Side-chain replacements in a minibinder against an Asticcacaulis MarR-type domain

The target was an HTH marR-type domain-containing protein from Asticcacaulis.

Target sequence: MHDPVEIAARFQNIATRLLRQARVLDEGSSITSAQYSTLSTLFSHPGLPLTELAAFEMVSHPTMSRTVSALIKQGLIVSAKDSQDRRAVRLSLSEAGKVAYQQVYAKRLAIIGAVLKRLKPETVADLLDNFEQLMGKPDS

Starting binder sequence: SELSEEDRILNNQLNSSFFRMLERMRENAEESGDSDNSAFESALSSISNFFDEIEDAIDNAEDPEEALGLLFLLRALL

The predicted pose of the binder on its target:
Amino acid sequence: MHDPVEIAARFQNIATRLLRQARVLDEGSSITSAQYSTLSTLFSHPGLPLTELAAFEMVSHPTMSRTVSALIKQGLIVSAKDSQDRRAVRLSLSEAGKVAYQQVYAKRLAIIGAVLKRLKPETVADLLDNFEQLMGKPDS
Amino acid sequence: SELSEEDRILNNQLNSSFFRMLERMRENAEESGDSDNSAFESALSSISNFFDEIEDAIDNAEDPEEALGLLFLLRALL
Repeated sequence: MHDPVEIAARFQNIATRLLRQARVLDEGSSITSAQYSTLSTLFSHPGLPLTELAAFEMVSHPTMSRTVSALIKQGLIVSAKDSQDRRAVRLSLSEAGKVAYQQVYAKRLAIIGAVLKRLKPETVADLLDNFEQLMGKPDS
Repeated sequence: SELSEEDRILNNQLNSSFFRMLERMRENAEESGDSDNSAFESALSSISNFFDEIEDAIDNAEDPEEALGLLFLLRALL
């Protein structure tokens, strides 16, 4: 019988240790994990205003603004005023932003695939079955 | 802990997402009539078995590429 408090504590330890071990290597990407997450969201939801993007990323408005500003400076995100409402600023990926996102996405999928080969298939299958039963179907 | 600012933000996001997932699983099990808690216990067991494998990988190899892949896997699941 498992204690959910102990499971949460194990996750906290695992996440901290993985972040420490992985910091020796970056995937060779020039963008941070927060930047990648923002690009991923805008790839799927082009034209989001900053407030909605911050809600998607579960970060404060000032934190989201700083990330977006950095990505605009890098030429990866563009802002545009709504042609129907000039006060509405919409964020989307530039062509360079789409390329950058797709390159990192492909690298991450390859790295995840290599790791999945090392895990027991039944462990992963059991996890996903329980997730689906209690969390509903994954969106994609 | 000597995590960078970016890694601290990611760590907080990961922990918050995981905690919310556990709470959602418990609530959904209760709503589906899991009066003896067997569905929620099955989910915790599958998570524990998954963590056993991740902890083994972390402890034995300390391989930065494997750690990065496991980190990406956790992010994809949450």

All structures and changes in binding described here were predicted by computer, and none was measured experimentally.

Round 1 paired the binder replacements E6->Y and E53->A, and predicted affinity was lower. In helix 1, E6 had only grazed target T32, whereas Y6 lay against target S33 and A34 and hydrogen-bonded to S37. In helix 2, E53 had packed against target L119, K120 and T123, with hydrogen bonds to T123 and the K120 backbone; alanine kept only a faint contact with L119. That loss may have outweighed the tyrosine's gains, although neither replacement was tested alone. The starting design remained the parent.

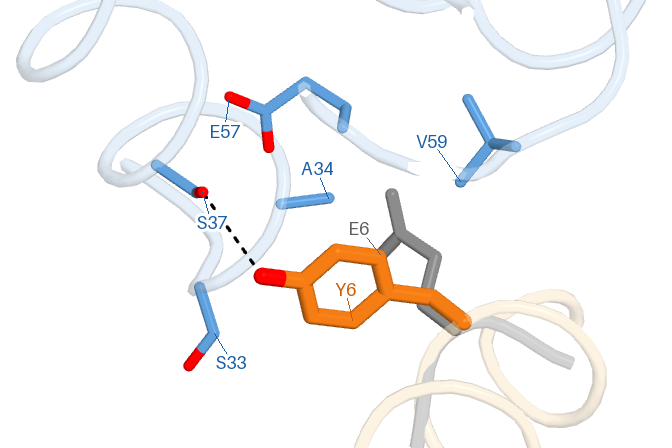
E6->Y near target S33, A34 and S37, with the old binder laid onto the new pose; in the close-ups the old side chain is gray, the new one orange and target residues blue. In every panel, a dashed line is a polar contact in that particular model; a bond that most other predictions lack is treated as absent in the text.

In round 2, E41->Q in helix 2 left the ranking about the same and was not kept. Glutamine preserved the packing on target M1 and the hydrogen bond to the H2 backbone, and exchanged a further hydrogen bond to H2 for packing. The negative charge therefore seemed dispensable.

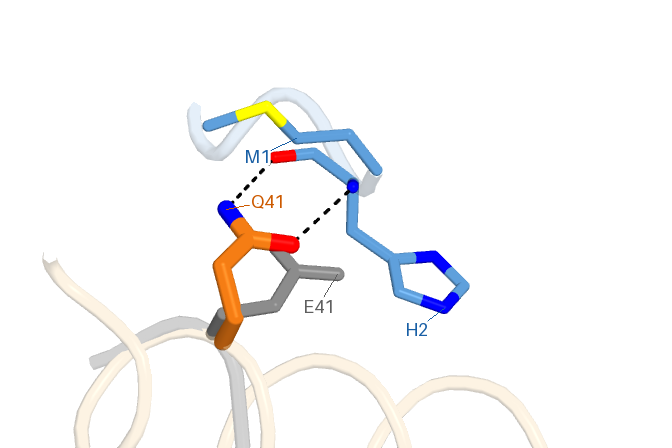
E41->Q beside target M1 and H2.

Round 3 combined A39->I in helix 2 with F72->Y in helix 3, with no appreciable change in predicted affinity. Isoleucine packed against target L134, which alanine had scarcely reached. Tyrosine sat against target R108, I111 and I112 as phenylalanine had, suggesting room for a hydroxyl on the ring. Neither was retained.

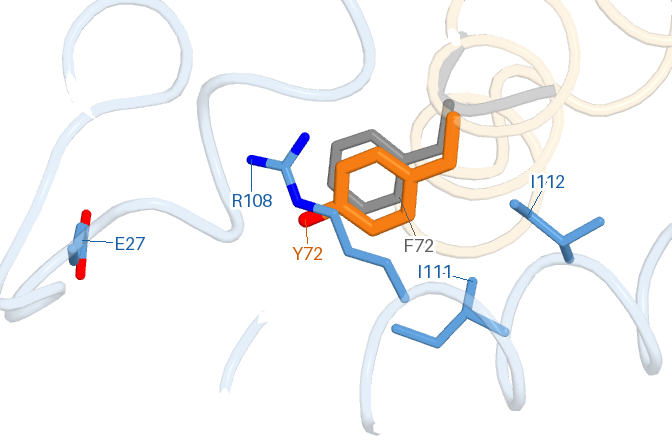
F72->Y among target E27, R108, I111 and I112.

The round 4 replacements, F40->Y and D59->Q in helix 2, were predicted to be tolerated. Y40 only brushed target P4, on which F40 had packed, and the neutral Q59 gave up a salt bridge to target R17. Neither contact appeared essential, and the parent was unchanged.

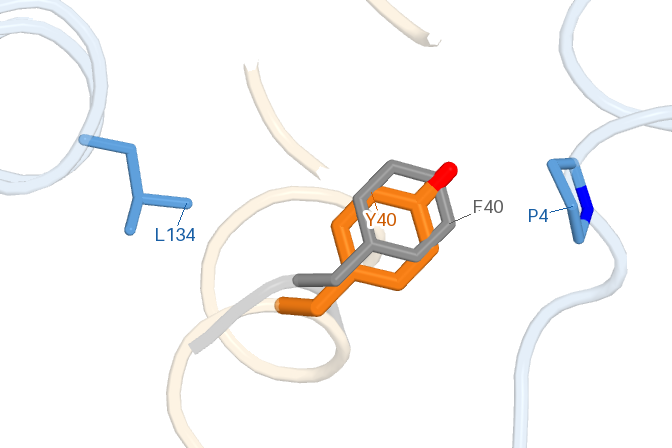
F40->Y near target P4 and L134.

Round 5 tested F40->I alone, which ranked level with the parent and was set aside. Isoleucine lost the packing on target P4 and made only marginal contact with L134. As with tyrosine, this implied that the ring's contact with P4 contributed little.

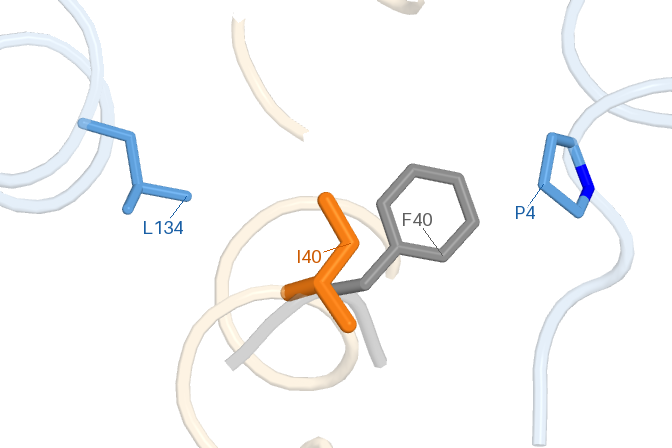
F40->I near target P4 and L134.

With F18->I and S46->R in round 6, predicted affinity was far lower, and both were discarded. F18 in helix 1 had covered target I7, A8 and F11; the shorter, branched isoleucine no longer reached I7. In helix 2, R46 packed on target N130, whereas serine had contacted D126. Binder N15 and M25 also lost their packing on target F11 and F131, respectively. A poorly filled hydrophobic patch was a plausible cause, but the bulky arginine could also have been responsible.

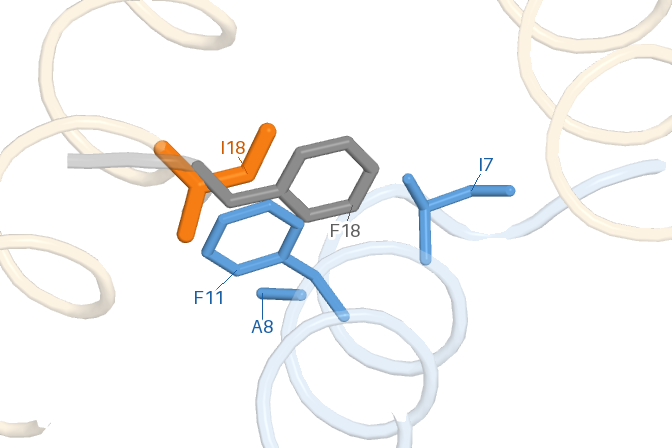
F18->I against target I7, A8 and F11.

Round 7 introduced N11->E in helix 1, a replacement predicted to be neutral. Like asparagine, glutamate hydrogen-bonded to target T16 and packed on L19, so the added length and charge brought no new partner. It was not carried forward.

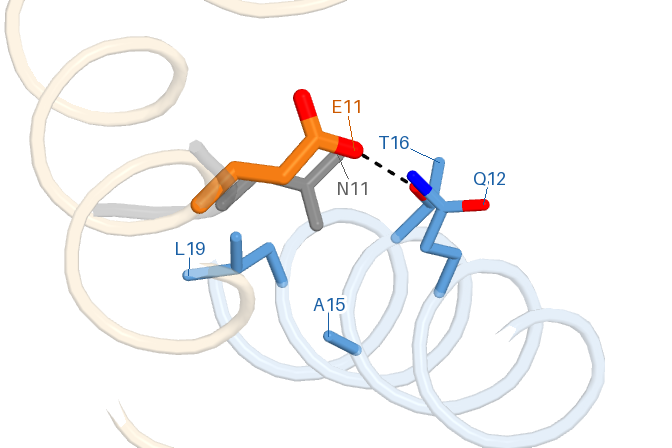
N11->E near target Q12, A15, T16 and L19.

L14->M, tried in round 8, left predicted affinity essentially unchanged. Both side chains packed from helix 1 onto target F11, consistent with one medium-sized hydrophobic residue standing in for another. The parent kept its leucine.

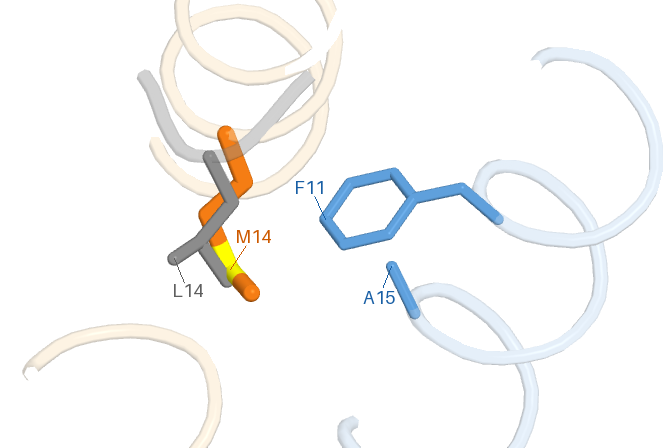
L14->M beside target F11 and A15.

In round 9, R75->Q in helix 3 ranked higher. R75 had lain close to target R108, placing two positive charges together. Glutamine hydrogen-bonded to that same arginine and to the backbone of target S33. The gain probably came from exchanging repulsion for a neutral amide, which can both accept and donate hydrogen bonds. This design became the parent.

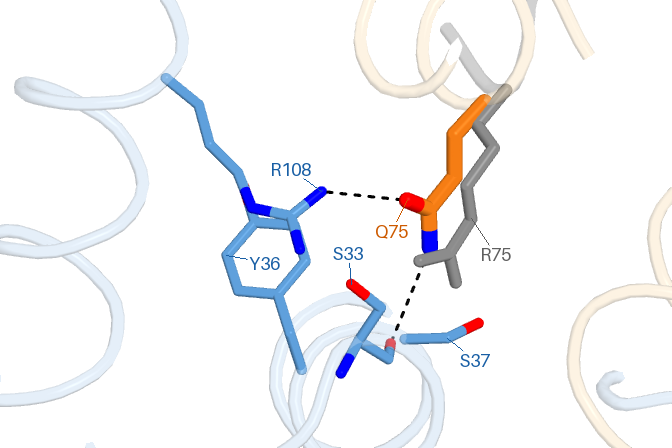
R75->Q among target S33, Y36, S37 and R108.

Round 10 made the helix 2 replacement F51->M, which was predicted to be tolerated but was not adopted. Methionine reached the same target residues as phenylalanine, namely I7, R10, F11 and I14. Hydrophobic bulk thus seemed to matter more here than aromaticity.

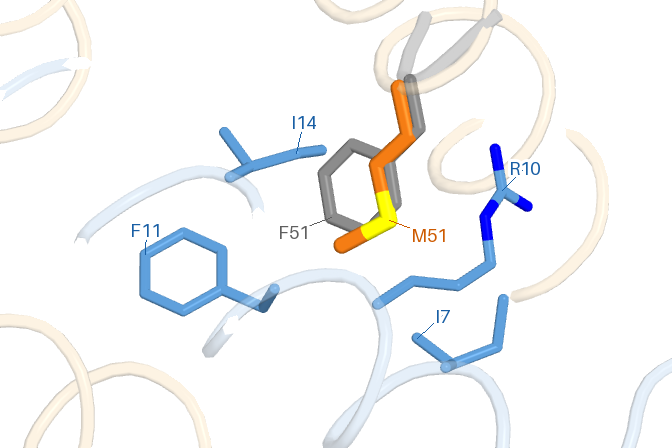
F51->M against target I7, R10, F11 and I14.

N11->F and L70->Y, combined in round 11, ranked about the same as the parent. Binder N11 had packed on target L19, and phenylalanine extended this to Q12 and A15. In helix 3, Y70 added target L119 to leucine's contacts with L18 and V115. Binder N15 and I58 lost some packing, which may have offset the broader coverage. Neither replacement was kept.

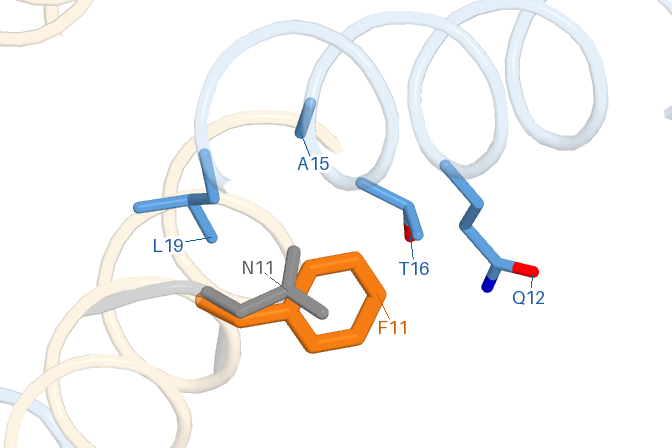
N11->F near target Q12, A15, T16 and L19.

In round 12, N12->S had no clear effect on predicted affinity and was dropped. This helix 1 asparagine had no persistent target contact, and serine merely skimmed target M58, as expected for a position at the edge of the interface.

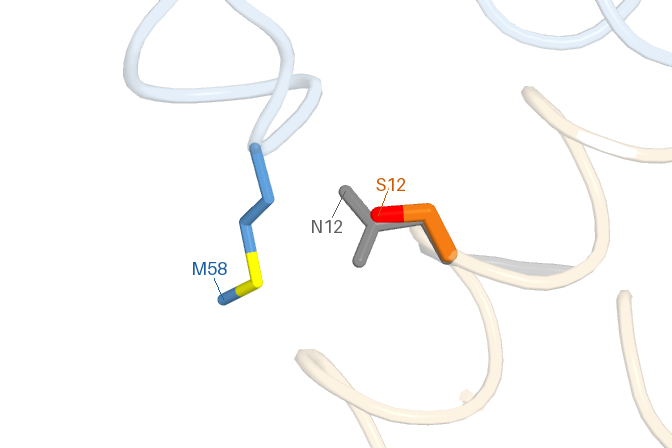
N12->S near target M58.

Round 13 combined L14->M with S17->K in helix 1, and the pair was predicted to be advantageous. M14 packed on target F11 as leucine had. S17 had hardly reached target M58, but the longer lysine lay along E57 and M58 and formed a salt bridge with E57. Because L14->M alone had been neutral in the earlier parent, lysine was the likelier source of the gain. Both replacements joined Q75 in the new parent.

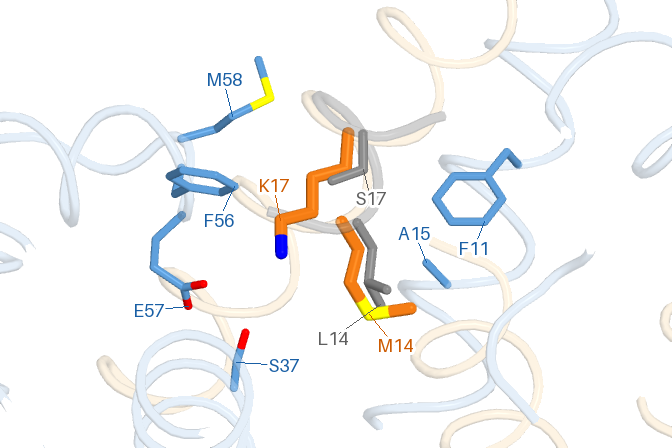
S17->K and L14->M with target F11, A15, F56, E57 and M58.

L3->K, in the binder's N-terminal loop, produced a similar ranking in round 14 and was not retained. Leucine had packed on target L19; lysine instead lay against R23 and formed a salt bridge with D26. Binder D7 gained a salt bridge to target R23, while binder E6 lost a hydrogen bond to target T32. The new charge pairs may simply have compensated for the lost contacts.

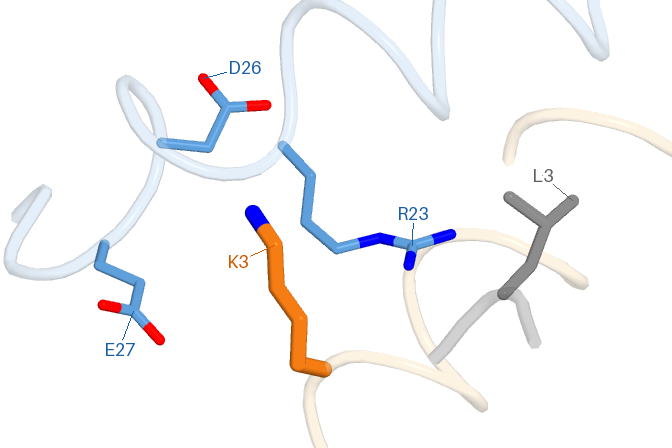
L3->K near target R23, D26 and E27, with the old binder laid onto the new pose.

Round 15 tested N60->Q in helix 2, and predicted affinity held steady. Neither amide made lasting contact with the target, so the extra length had nothing to engage. The parent stayed as it was.

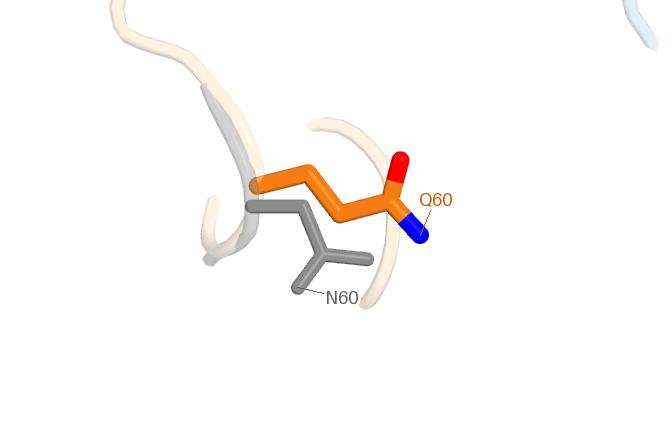
N60->Q, with no target residue close enough to be drawn.

The round 16 replacement, A67->V in helix 3, was predicted to be tolerated. Valine kept alanine's packing on target Q21 and A22 and also reached L18. Elsewhere, binder E53 gained a salt bridge to target K120 but lost its contact with L119 and its hydrogen bond to T123. With no net benefit, valine was not taken forward.

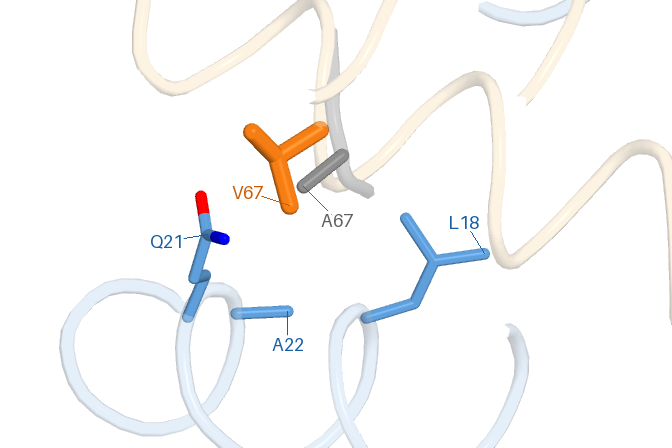
A67->V against target L18, Q21 and A22.

In round 17, Q13->R together with E65->V was predicted to be damaging. Q13 in helix 1 had hydrogen-bonded to target S37 and to both the side chain and backbone of E57, while packing on E57 and V59. Arginine kept the S37 bond and formed a salt bridge with E57, but lost the backbone bond and the V59 contact. Binder K17 also stopped packing on target E57, so the two basic residues may have competed for it. In helix 3, V65 packed on target L25 as glutamate had, though a contribution from it could not be excluded. Both were rejected.

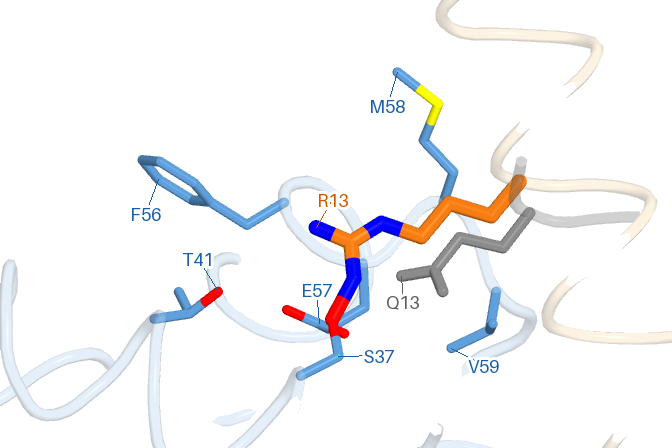
Q13->R near target S37, E57, M58 and V59.

Round 18 revisited E41->Q, now with E62->K, and the ranking was effectively unchanged. Q41 again held target M1 and the H2 backbone and added packing on H2. At binder position 62, in the loop before helix 3, both residues only grazed target Q21, which probably explained the indifference to charge reversal. Neither was kept.

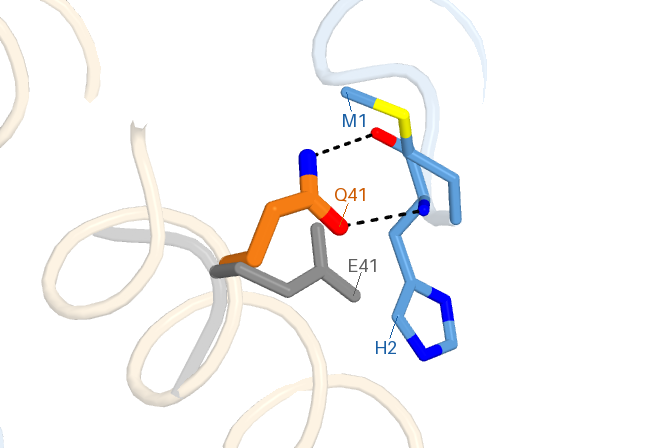
E41->Q beside target M1 and H2.

In round 19, E55->Q in helix 2 left predicted affinity about the same and was not adopted. Glutamate had formed a salt bridge with target R10 and packed on I14, whereas glutamine touched them only lightly. Binder D52 also paired with target R10 in the parent, which may have made the E55 bridge redundant.

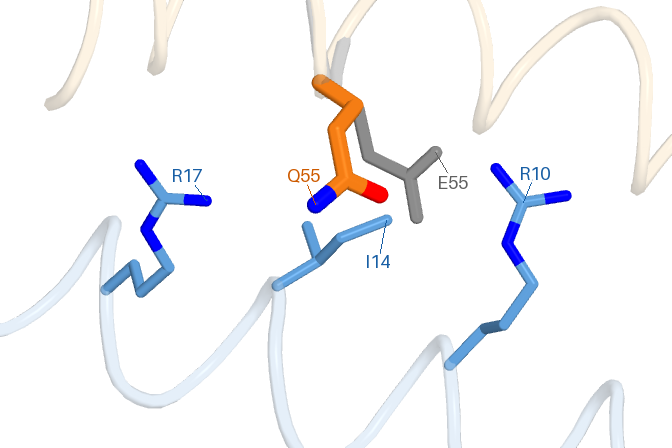
E55->Q near target R10, I14 and R17.

The best design was that of round 13, carrying L14->M, S17->K and R75->Q. It ranked far higher than the starting design, and its interface was predicted with confidence.

Final binder sequence: SELSEEDRILNNQMNSKFFRMLERMRENAEESGDSDNSAFESALSSISNFFDEIEDAIDNAEDPEEALGLLFLLQALL

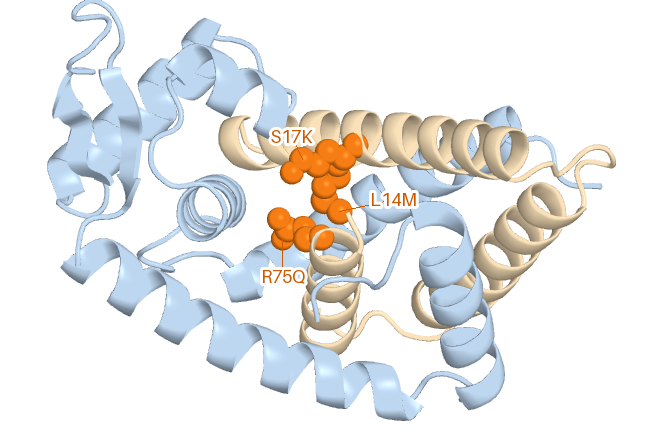
The final complex, with the target in pale blue, the binder in pale orange and side chains that differ from the start as orange spheres.

Overall, the predictions favored a hydrophobic core with well-matched polar partners around it. Binder M14, F18 and F51 gathered around target F11, with leucine also acceptable at 14 and methionine at 51. Binder M21 and M25 covered target F131 and M135, and L70 to L74 met target L18, L19, I112 and V115, although most of these positions were not varied. The gains came with a neutral hydrogen-bonding residue at binder position 75, facing target R108, and a long basic residue at 17, reaching target E57.

The predictions argued against a positive charge beside target R108. They also favored keeping binder Q13, F18, S46 and E53, with the caution that each was changed only as part of a pair. Extra packing or salt bridges at the periphery were not enough in themselves to raise predicted affinity, and binder positions 12, 40, 41, 60 and 62 appeared permissive.